The target is a bacterial RelE/StbE family addiction module toxin.

Target sequence: MRKVIYSKLAAKFLKKQDKKTQLRIIQAISQIPKGDIKILHGQEPYKRLRVGNYRVIYTVDELIIHIVKIGNRGDVYKQ

Starting antibody Fv, with VH and VL each numbered sequentially: VH: QVQLVQSGAEVKKPGASVKVSCKAFGYNSILNYIHWVRQAPGQGLEWVGWIIMASPDTNYAQKFQGRVTMTRDTSISTAYMELSRLRSDDTAVYYCARNRFGFRYLDIWGQGTMVTVSS VL: DIQMTQSPSSVSASVGDRVTIACRASESISNKLNWYQQRPGKAPQLLIYAASSLHSGVPSRFSGSGSGTDFTLTINSLQPEDFATYYCQQYNLRSNTFGGGTKLEIK

This is the structural model for those sequences.
Amino acid sequence: MRKVIYSKLAAKFLKKQDKKTQLRIIQAISQIPKGDIKILHGQEPYKRLRVGNYRVIYTVDELIIHIVKIGNRGDVYKQ
Amino acid sequence: QVQLVQSGAEVKKPGASVKVSCKAFGYNSILNYIHWVRQAPGQGLEWVGWIIMASPDTNYAQKFQGRVTMTRDTSISTAYMELSRLRSDDTAVYYCARNRFGFRYLDIWGQGTMVTVSS
Amino acid sequence: DIQMTQSPSSVSASVGDRVTIACRASESISNKLNWYQQRPGKAPQLLIYAASSLHSGVPSRFSGSGSGTDFTLTINSLQPEDFATYYCQQYNLRSNTFGGGTKLEIK
Repeated sequence: MRKVIYSKLAAKFLKKQDKKTQLRIIQAISQIPKGDIKILHGQEPYKRLRVGNYRVIYTVDELIIHIVKIGNRGDVYKQ
Repeated sequence: QVQLVQSGAEVKKPGASVKVSCKAFGYNSILNYIHWVRQAPGQGLEWVGWIIMASPDTNYAQKFQGRVTMTRDTSISTAYMELSRLRSDDTAVYYCARNRFGFRYLDIWGQGTMVTVSS
Repeated sequence: DIQMTQSPSSVSASVGDRVTIACRASESISNKLNWYQQRPGKAPQLLIYAASSLHSGVPSRFSGSGSGTDFTLTINSLQPEDFATYYCQQYNLRSNTFGGGTKLEIK
């Protein structure tokens, strides 16, 4: 299946979370394309996965899922 | 201006190795694959492999497995392809091409690097 | 291994003609097929992606169709700059294969 690649920013954010939160977010990512997903209009090819109060910005193709950024609601959309 | 600029032509003897470079300009060179595609004189396009610029993961066509190595140096936005144990039938133009994450097409191509392998 | 068979290998045509080029996959690849144009002495350029989607800046006289195993590239009202070689490329999963090419020549 698709390989998951975390950006440095995404990996850093994830590492700061407790283990339960890390596992919750990682499990949700592993279930892509299932989940609460929206296409970010005007920002092709980016998509957003919602995991509780967290947001995962990612791209996907047939080979990889690239986790661009992970953050709290609101914060993830800041540059 | 978005472009890929490749290193210059090479002439090699059979058994040698060649390393071709591909430098990215005008875009974020991390968020893509770089593919390598070759074309022997008068022949069609042949896919060699790809490298992920953000992670040094690679995938090579079976024909080249064991002879090709793809690397990158992200500090200078450059990808490399090295082909070893050269034979005369490796004589070709070698192209690098960009495949942005989230798409599955080669939208920007380098100018090509002629590699000639002759005794 | 997915083989891509392109036909014809060459075609002669005049400016203003309608030309159709075919590409056949050895197994279903859904719509995972791109078309490239290569002018003599130049690198290839993307024309069509996902079987039928026109790449930005490509003239509307180019169109792609097909799904599964049979695909076509059509050029309506051929222009002098269209005399080139055309390649299909499949990208189903990890597999990447180019067709053998179709050379379009002035009649």

All structures and effects on binding described here are computed rather than measured, and reflect how a structure prediction model judged the interface.

What happens when VH Phe101 to Trp, in CDR-H3, is combined with VL Leu93 to Phe, in CDR-L3?

This mutant is expected to be a much weaker binder than the starting design. In the starting design, VH Phe101 rests against Ile64 and His66 on a target strand, while VL Leu93 only grazes the target loop residues Glu62 and Leu63. With both side chains enlarged, the antibody cannot be placed reliably on the target. There are therefore no new contacts to interpret, and this pair alone cannot show which mutation is responsible.

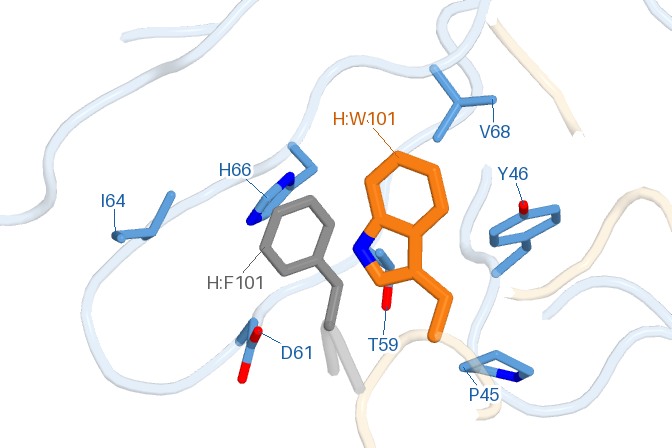
VH Phe101 to Trp is shown with the old side chain in gray, the new one in orange and target residues, including Ile64 and His66, in blue. Only one of the repeated predictions is pictured each time, with dashes for its possible hydrogen bonds; some don't hold up in repeat predictions, and the text doesn't count them.

How does VH Phe101 to Trp fare on its own?

It is predicted to impair binding severely, so the starting design stays. The contacts of Phe with target Ile64 and His66 again give way to an uncertain binding position, this time with VL unchanged. Both residues are aromatic, but Trp has a larger double ring with a polar NH, which may fit this surface less well.

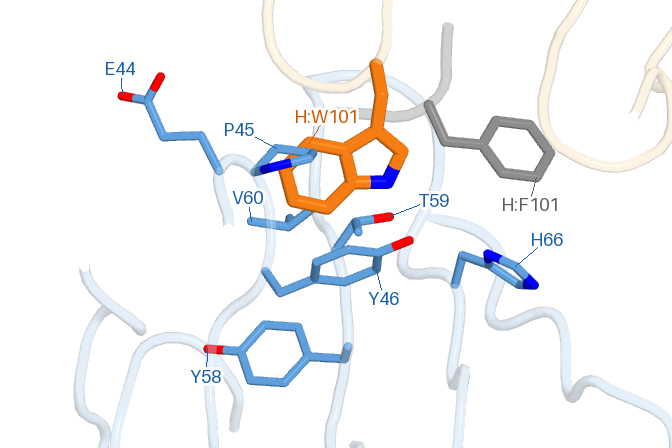
VH Phe101 to Trp is overlaid on the earlier design's pose, near target Pro45, Tyr46, Thr59 and His66.

What is the effect of VH Phe103 to Ile, in CDR-H3, together with VL Leu93 to Ile?

The pair is expected to help, and both mutations are carried forward in the best design so far. VH Ile103 lies against Pro45 in a target loop, as Phe did. VL Ile93 now sits against target Glu62 and Leu63, which Leu scarcely reached. Ile branches closer to the backbone than Leu and may bring nonpolar surface nearer that loop, although this mutant does not separate the two mutations.

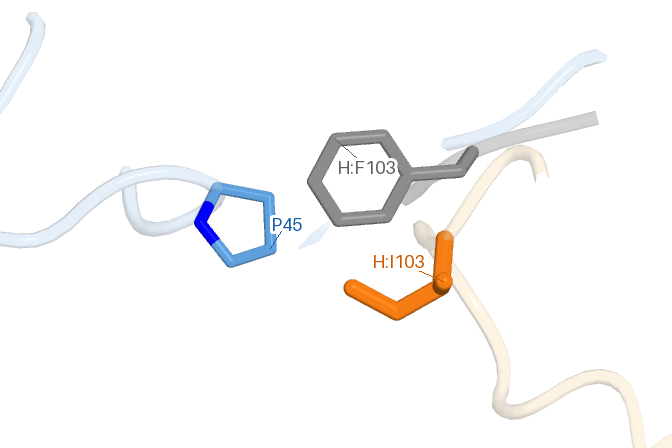
VH Phe103 to Ile is shown beside target Pro45.

On this background, what follows from VH Phe101 to Trp plus VH Ile103 to Phe?

The mutant is expected to be a weaker binder than the best design so far and is set aside. VH Trp101 touches target Ile5, Ile64 and His66, the same partners Phe101 has in this background, and VH residue 103 keeps its contact with target Pro45. The contacts do not explain the decline, though the earlier result for Trp101 alone makes it the likelier cause.

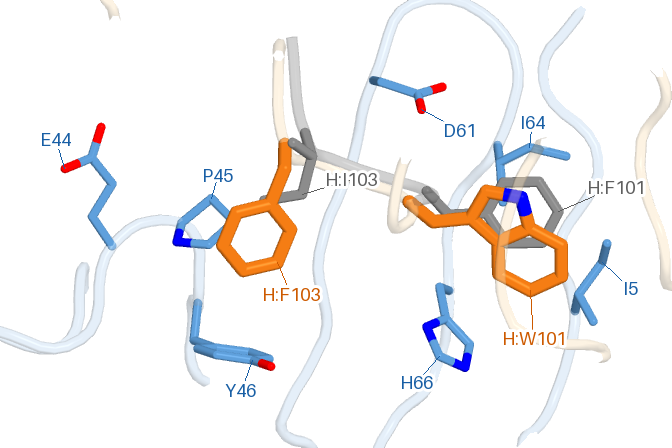
VH Phe101 to Trp and VH Ile103 to Phe are shown among target residues including Ile5, Pro45, Ile64 and His66.

And if VH Phe101 to Trp is made while VH Ile103 stays in place?

This is expected to hurt a great deal, and Phe101 is retained. Phe nestles against target Ile5, Ile64 and His66, whereas the Trp mutant has no dependable modelled position. Having the smaller Ile nearby at VH 103 apparently does not make the larger ring acceptable.

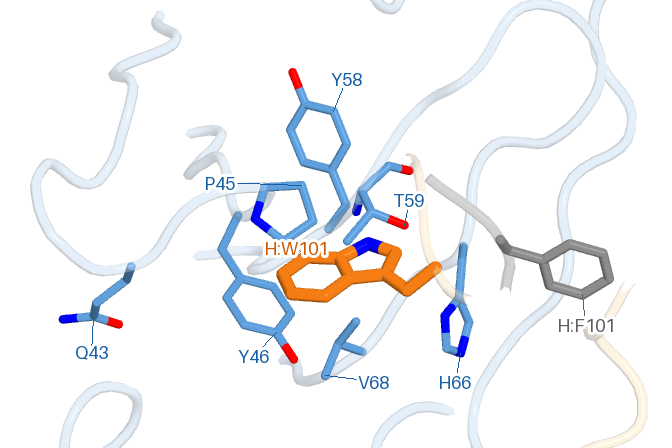
VH Phe101 to Trp is superimposed on the earlier design's pose, with target Pro45, Tyr46, Thr59 and His66 among the residues drawn.

What does VH Ile103 to Phe do by itself?

It is predicted to improve binding, and this mutant becomes the best design so far. Both side chains meet target Pro45, but a flat aromatic face often stacks well on a proline ring, which could account for the preference.

The design now differs from the start only by VL Leu93 to Ile, so that mutation earns the credit for the predicted gain over the start. The result also points to Trp as the liability in the earlier pairing of VH Trp101 with VH Phe103.

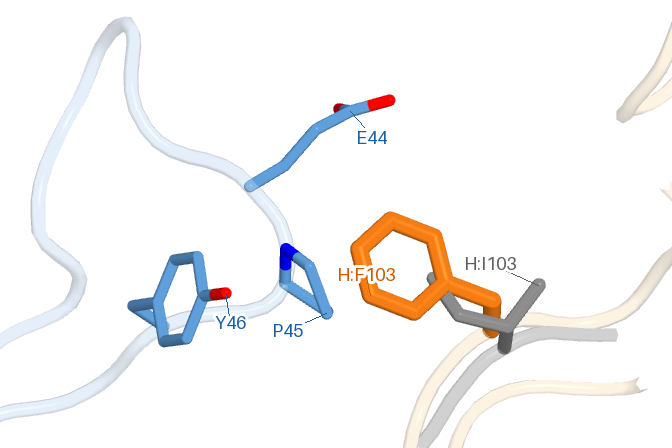
VH Ile103 to Phe is shown next to target Glu44, Pro45 and Tyr46.

How does the design respond to VL Arg94 to Val, in CDR-L3?

The mutant is expected to be a weaker binder, so Arg stays. Arg94 only brushes target Glu62 and Leu63, and Val makes no consistent contact. Elsewhere, VH Tyr33 loses its packing against target Leu63, and VH Ala54 parts from target Ile5. These losses suggest that Arg94 helps position neighboring loops, a role its light contact with the target would not reveal.

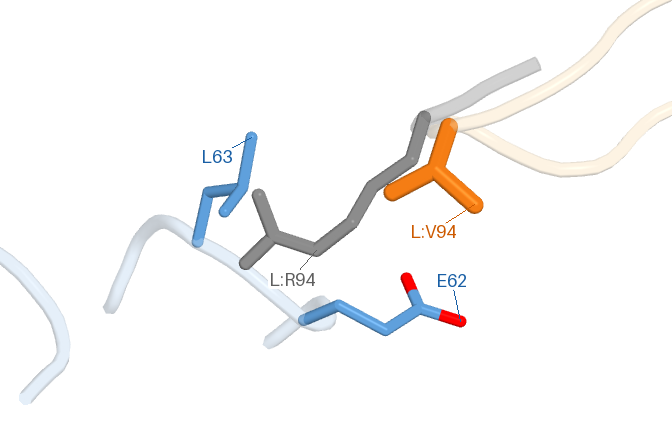
VL Arg94 to Val is shown with target Glu62 and Leu63.

What comes of VH Asp57 to Lys, in CDR-H2?

This mutation is predicted to impair binding greatly and is not kept. Asp57 forms a salt bridge with Lys3 on a target strand, while the mutant yields no trustworthy arrangement of the complex. Reversing the charge would put two positive side chains close together, so repulsion is a plausible cause.

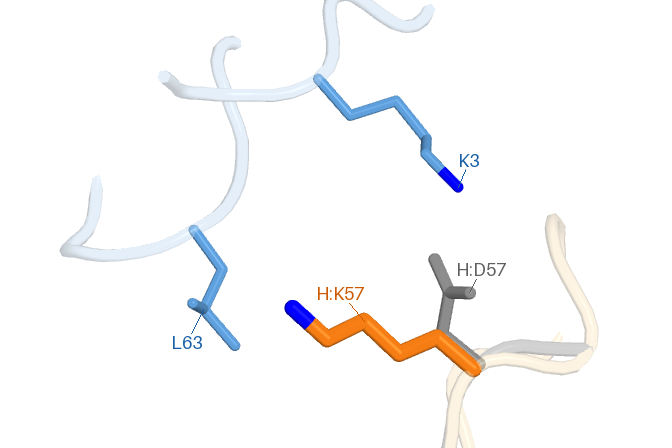
VH Asp57 to Lys is overlaid on the earlier design's pose, beside target Lys3 and Leu63.

What happens when VH Phe101 to Trp is paired with VL Ser53 to Lys, in CDR-L2?

The result is expected to be a far weaker binder, and neither mutation is carried forward. VH Phe101 contacts target Ile5, Ile64 and His66, and its backbone hydrogen bonds to target Thr59. Trp keeps Ile5 and His66, reaches target Ser7 and hydrogen bonds to His66, but gives up Ile64 and Thr59.

The antibody also shifts on the target. VH Ile52 gains contact with target Ile5, while VH Leu31, Tyr33 and Ala54 lose their packing against target His66, Leu63 and Ile5, respectively. Neither Ser nor Lys at VL 53 engages the target steadily, so the bulky Trp is the likelier source of the disruption, though Lys may contribute.

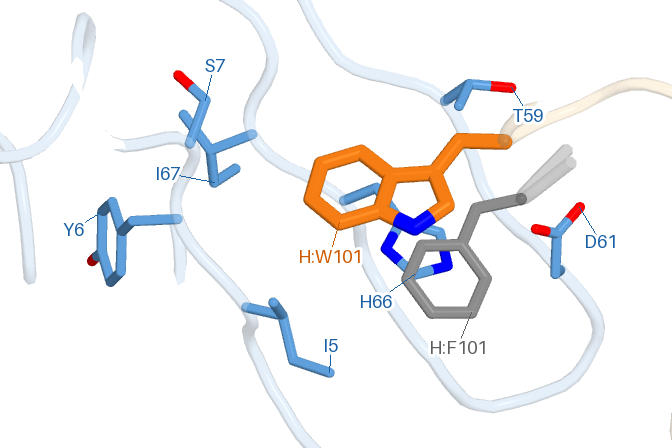
VH Phe101 to Trp is shown among target residues including Ile5, Ser7, Thr59 and His66.

How do VH Phe101 to Gln and VH Phe103 to Val fare together?

They are expected to hurt considerably, and both Phe residues stay. VH Gln101 hydrogen bonds to target Thr59 and the backbone of target Ile64, and lies against those residues and Asp61, but it no longer reaches Ile5 or His66. VH Val103 loses hold of target Pro45. The new hydrogen bonds seem not to repay the lost aromatic packing, perhaps because polar groups must shed water to form them. The share due to each mutation is unresolved.

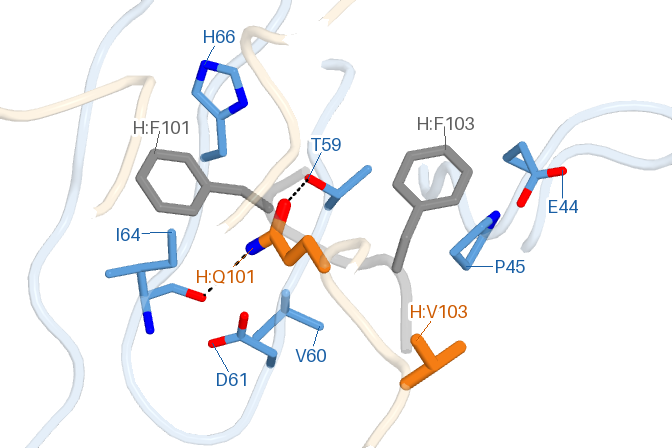
VH Phe101 to Gln and VH Phe103 to Val are shown near target Pro45, Thr59, Asp61, Ile64 and His66.

What is the effect of VL Lys32 to Arg, in CDR-L1?

It is predicted to impair binding, so Lys is retained. Lys32 forms a salt bridge with target Glu62 in the starting design and only skims it in the best design so far. Arg has no lasting contact with the target. Since the charge is preserved, the broader tip of Arg may suit the site less well, but so faint a contact is only a partial explanation.

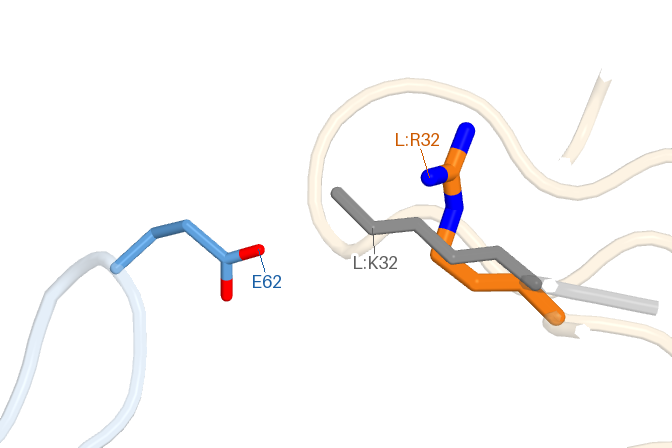
VL Lys32 to Arg is shown beside target Glu62.

What does VH Asp57 to Gln do?

It is predicted to leave binding about the same, and the best design so far keeps Asp. The salt bridge to target Lys3 disappears, leaving Gln in glancing contact with target Leu63. VH Ile52 and Ala54 also lose their contacts with target Ile64 and Ile5, respectively. The contacts do not show why this costs so little. Because a neutral residue is tolerated, the large penalty for VH Lys57 probably comes more from introducing a positive charge than from losing the salt bridge.

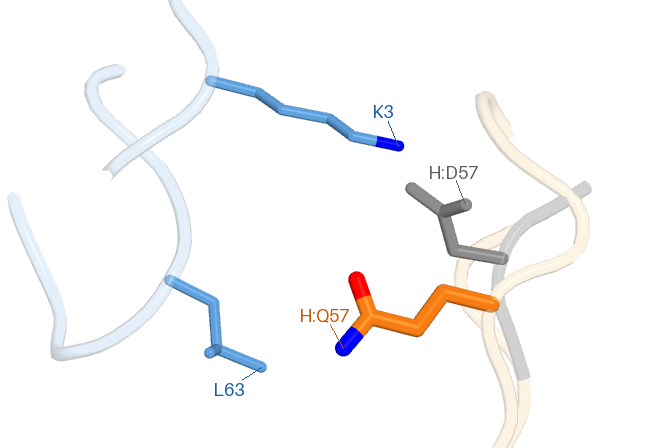
VH Asp57 to Gln is shown with target Lys3 and Leu63.

How does VH Phe103 to Val fare as a single mutation?

This mutant is expected to be a weaker binder and is set aside. Val still touches target Pro45 here, but the backbone hydrogen bond from VH Phe101 to target Thr59 is lost. Val and Ile both fall short of Phe at this position, which suggests that a small branched side chain covers the proline less effectively than an aromatic ring.

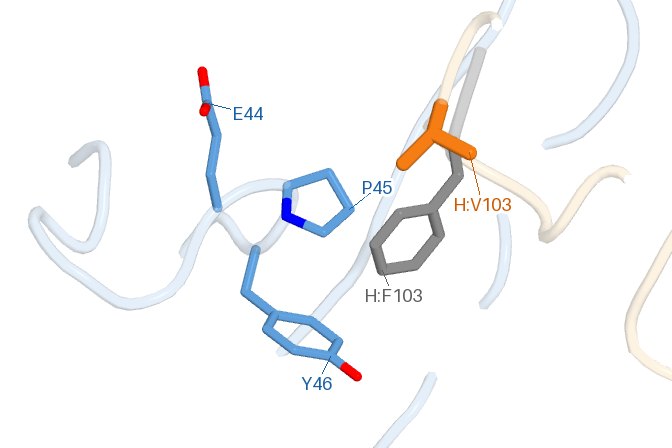
VH Phe103 to Val is shown next to target Glu44, Pro45 and Tyr46.

What follows from VH Leu31 to Pro, in CDR-H1?

The mutant is expected to be a stronger binder and becomes the best design so far. Pro rests against target His66, as Leu did. Meanwhile, VH Tyr33 loses its packing against target Leu63, and VH Phe101 loses its backbone hydrogen bond to target Thr59, so the contacts do not account for the gain. Proline restricts the backbone and might hold the loop in a favorable shape. Neither lost interaction appears essential, which cautions against blaming earlier declines on those losses alone.

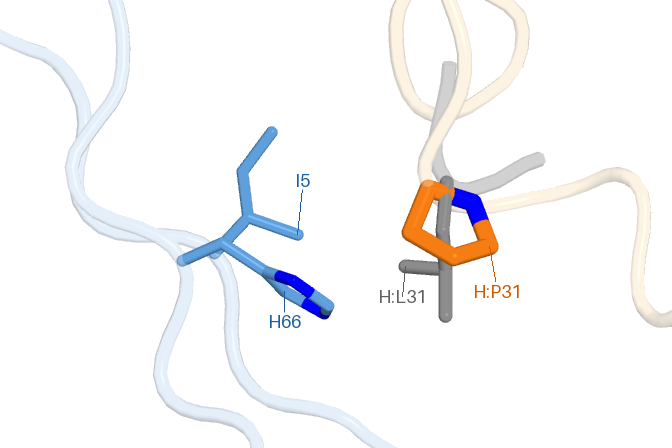
VH Leu31 to Pro is shown with target Ile5 and His66.

What happens with VH Phe101 to Asn alongside VH Gly102 to Tyr, both in CDR-H3?

The pair is predicted to impair binding sharply, and neither mutation is kept. Beforehand, VH Phe101 sits against target Ile5, Ile64 and His66, while VH Gly102 lightly touches target Pro45, Thr59, Val60 and Asp61. The mutant's position on the target is too uncertain to assign contacts. Asn removes a nonpolar ring and Tyr adds bulk where there may be little room, so either or both could be responsible.

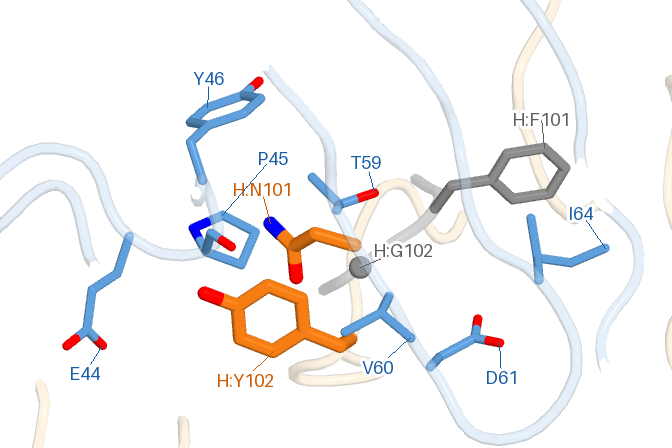
VH Phe101 to Asn and VH Gly102 to Tyr are overlaid on the earlier design's pose, near target Pro45, Thr59, Val60, Asp61 and Ile64.

The best design overall carries VH Leu31 to Pro and VL Leu93 to Ile. It is expected to be a much stronger binder than the starting design, and its interface is modelled with confidence.

Its sequence: VH: QVQLVQSGAEVKKPGASVKVSCKAFGYNSIPNYIHWVRQAPGQGLEWVGWIIMASPDTNYAQKFQGRVTMTRDTSISTAYMELSRLRSDDTAVYYCARNRFGFRYLDIWGQGTMVTVSS VL: DIQMTQSPSSVSASVGDRVTIACRASESISNKLNWYQQRPGKAPQLLIYAASSLHSGVPSRFSGSGSGTDFTLTINSLQPEDFATYYCQQYNIRSNTFGGGTKLEIK

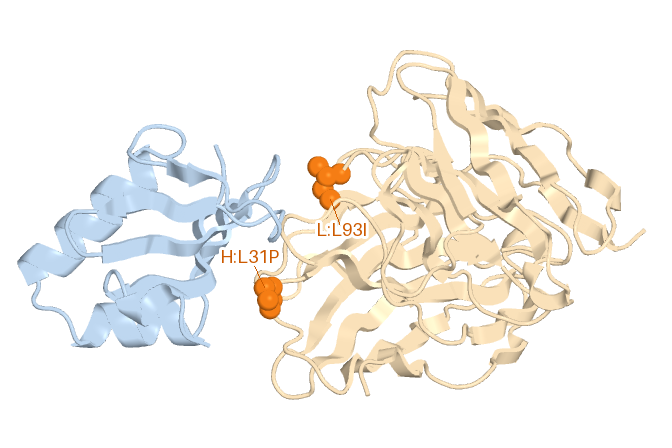
The whole final complex is shown with the target in pale blue, the antibody in pale orange, and VH Pro31 and VL Ile93, the side chains that differ from the start, as orange spheres.

Against this target, the predictions favor closely fitted nonpolar side chains, led by the aromatic residues of CDR-H3. Phe at VH 101 covers target Ile5, Ile64 and His66, and every mutant that replaces it fares worse. Phe at VH 103 suits target Pro45 better than Ile or Val. Ile is preferred to Leu at VL 93, against target Glu62 and Leu63, and Pro to Leu at VH 31, beside target His66.

Around these positions, VH Trp50, Ile52 and Ala54 meet target Leu63, Ile64 and Ile5, respectively. VH Tyr33 hydrogen bonds to target Asp61, and VH Arg104 forms a salt bridge with target Glu62. None of these antibody residues is varied here, so their importance is untested. VH Asp57 pairs with target Lys3, although neutral Gln serves about as well.

The predictions favor keeping VL Lys32 over Arg and VL Arg94 over Val, even though both touch the target only lightly. They argue most strongly against Trp at VH 101, Lys at VH 57, and paired mutations that trade VH Phe101 for a polar amide while also enlarging VH Gly102 or shrinking VH Phe103.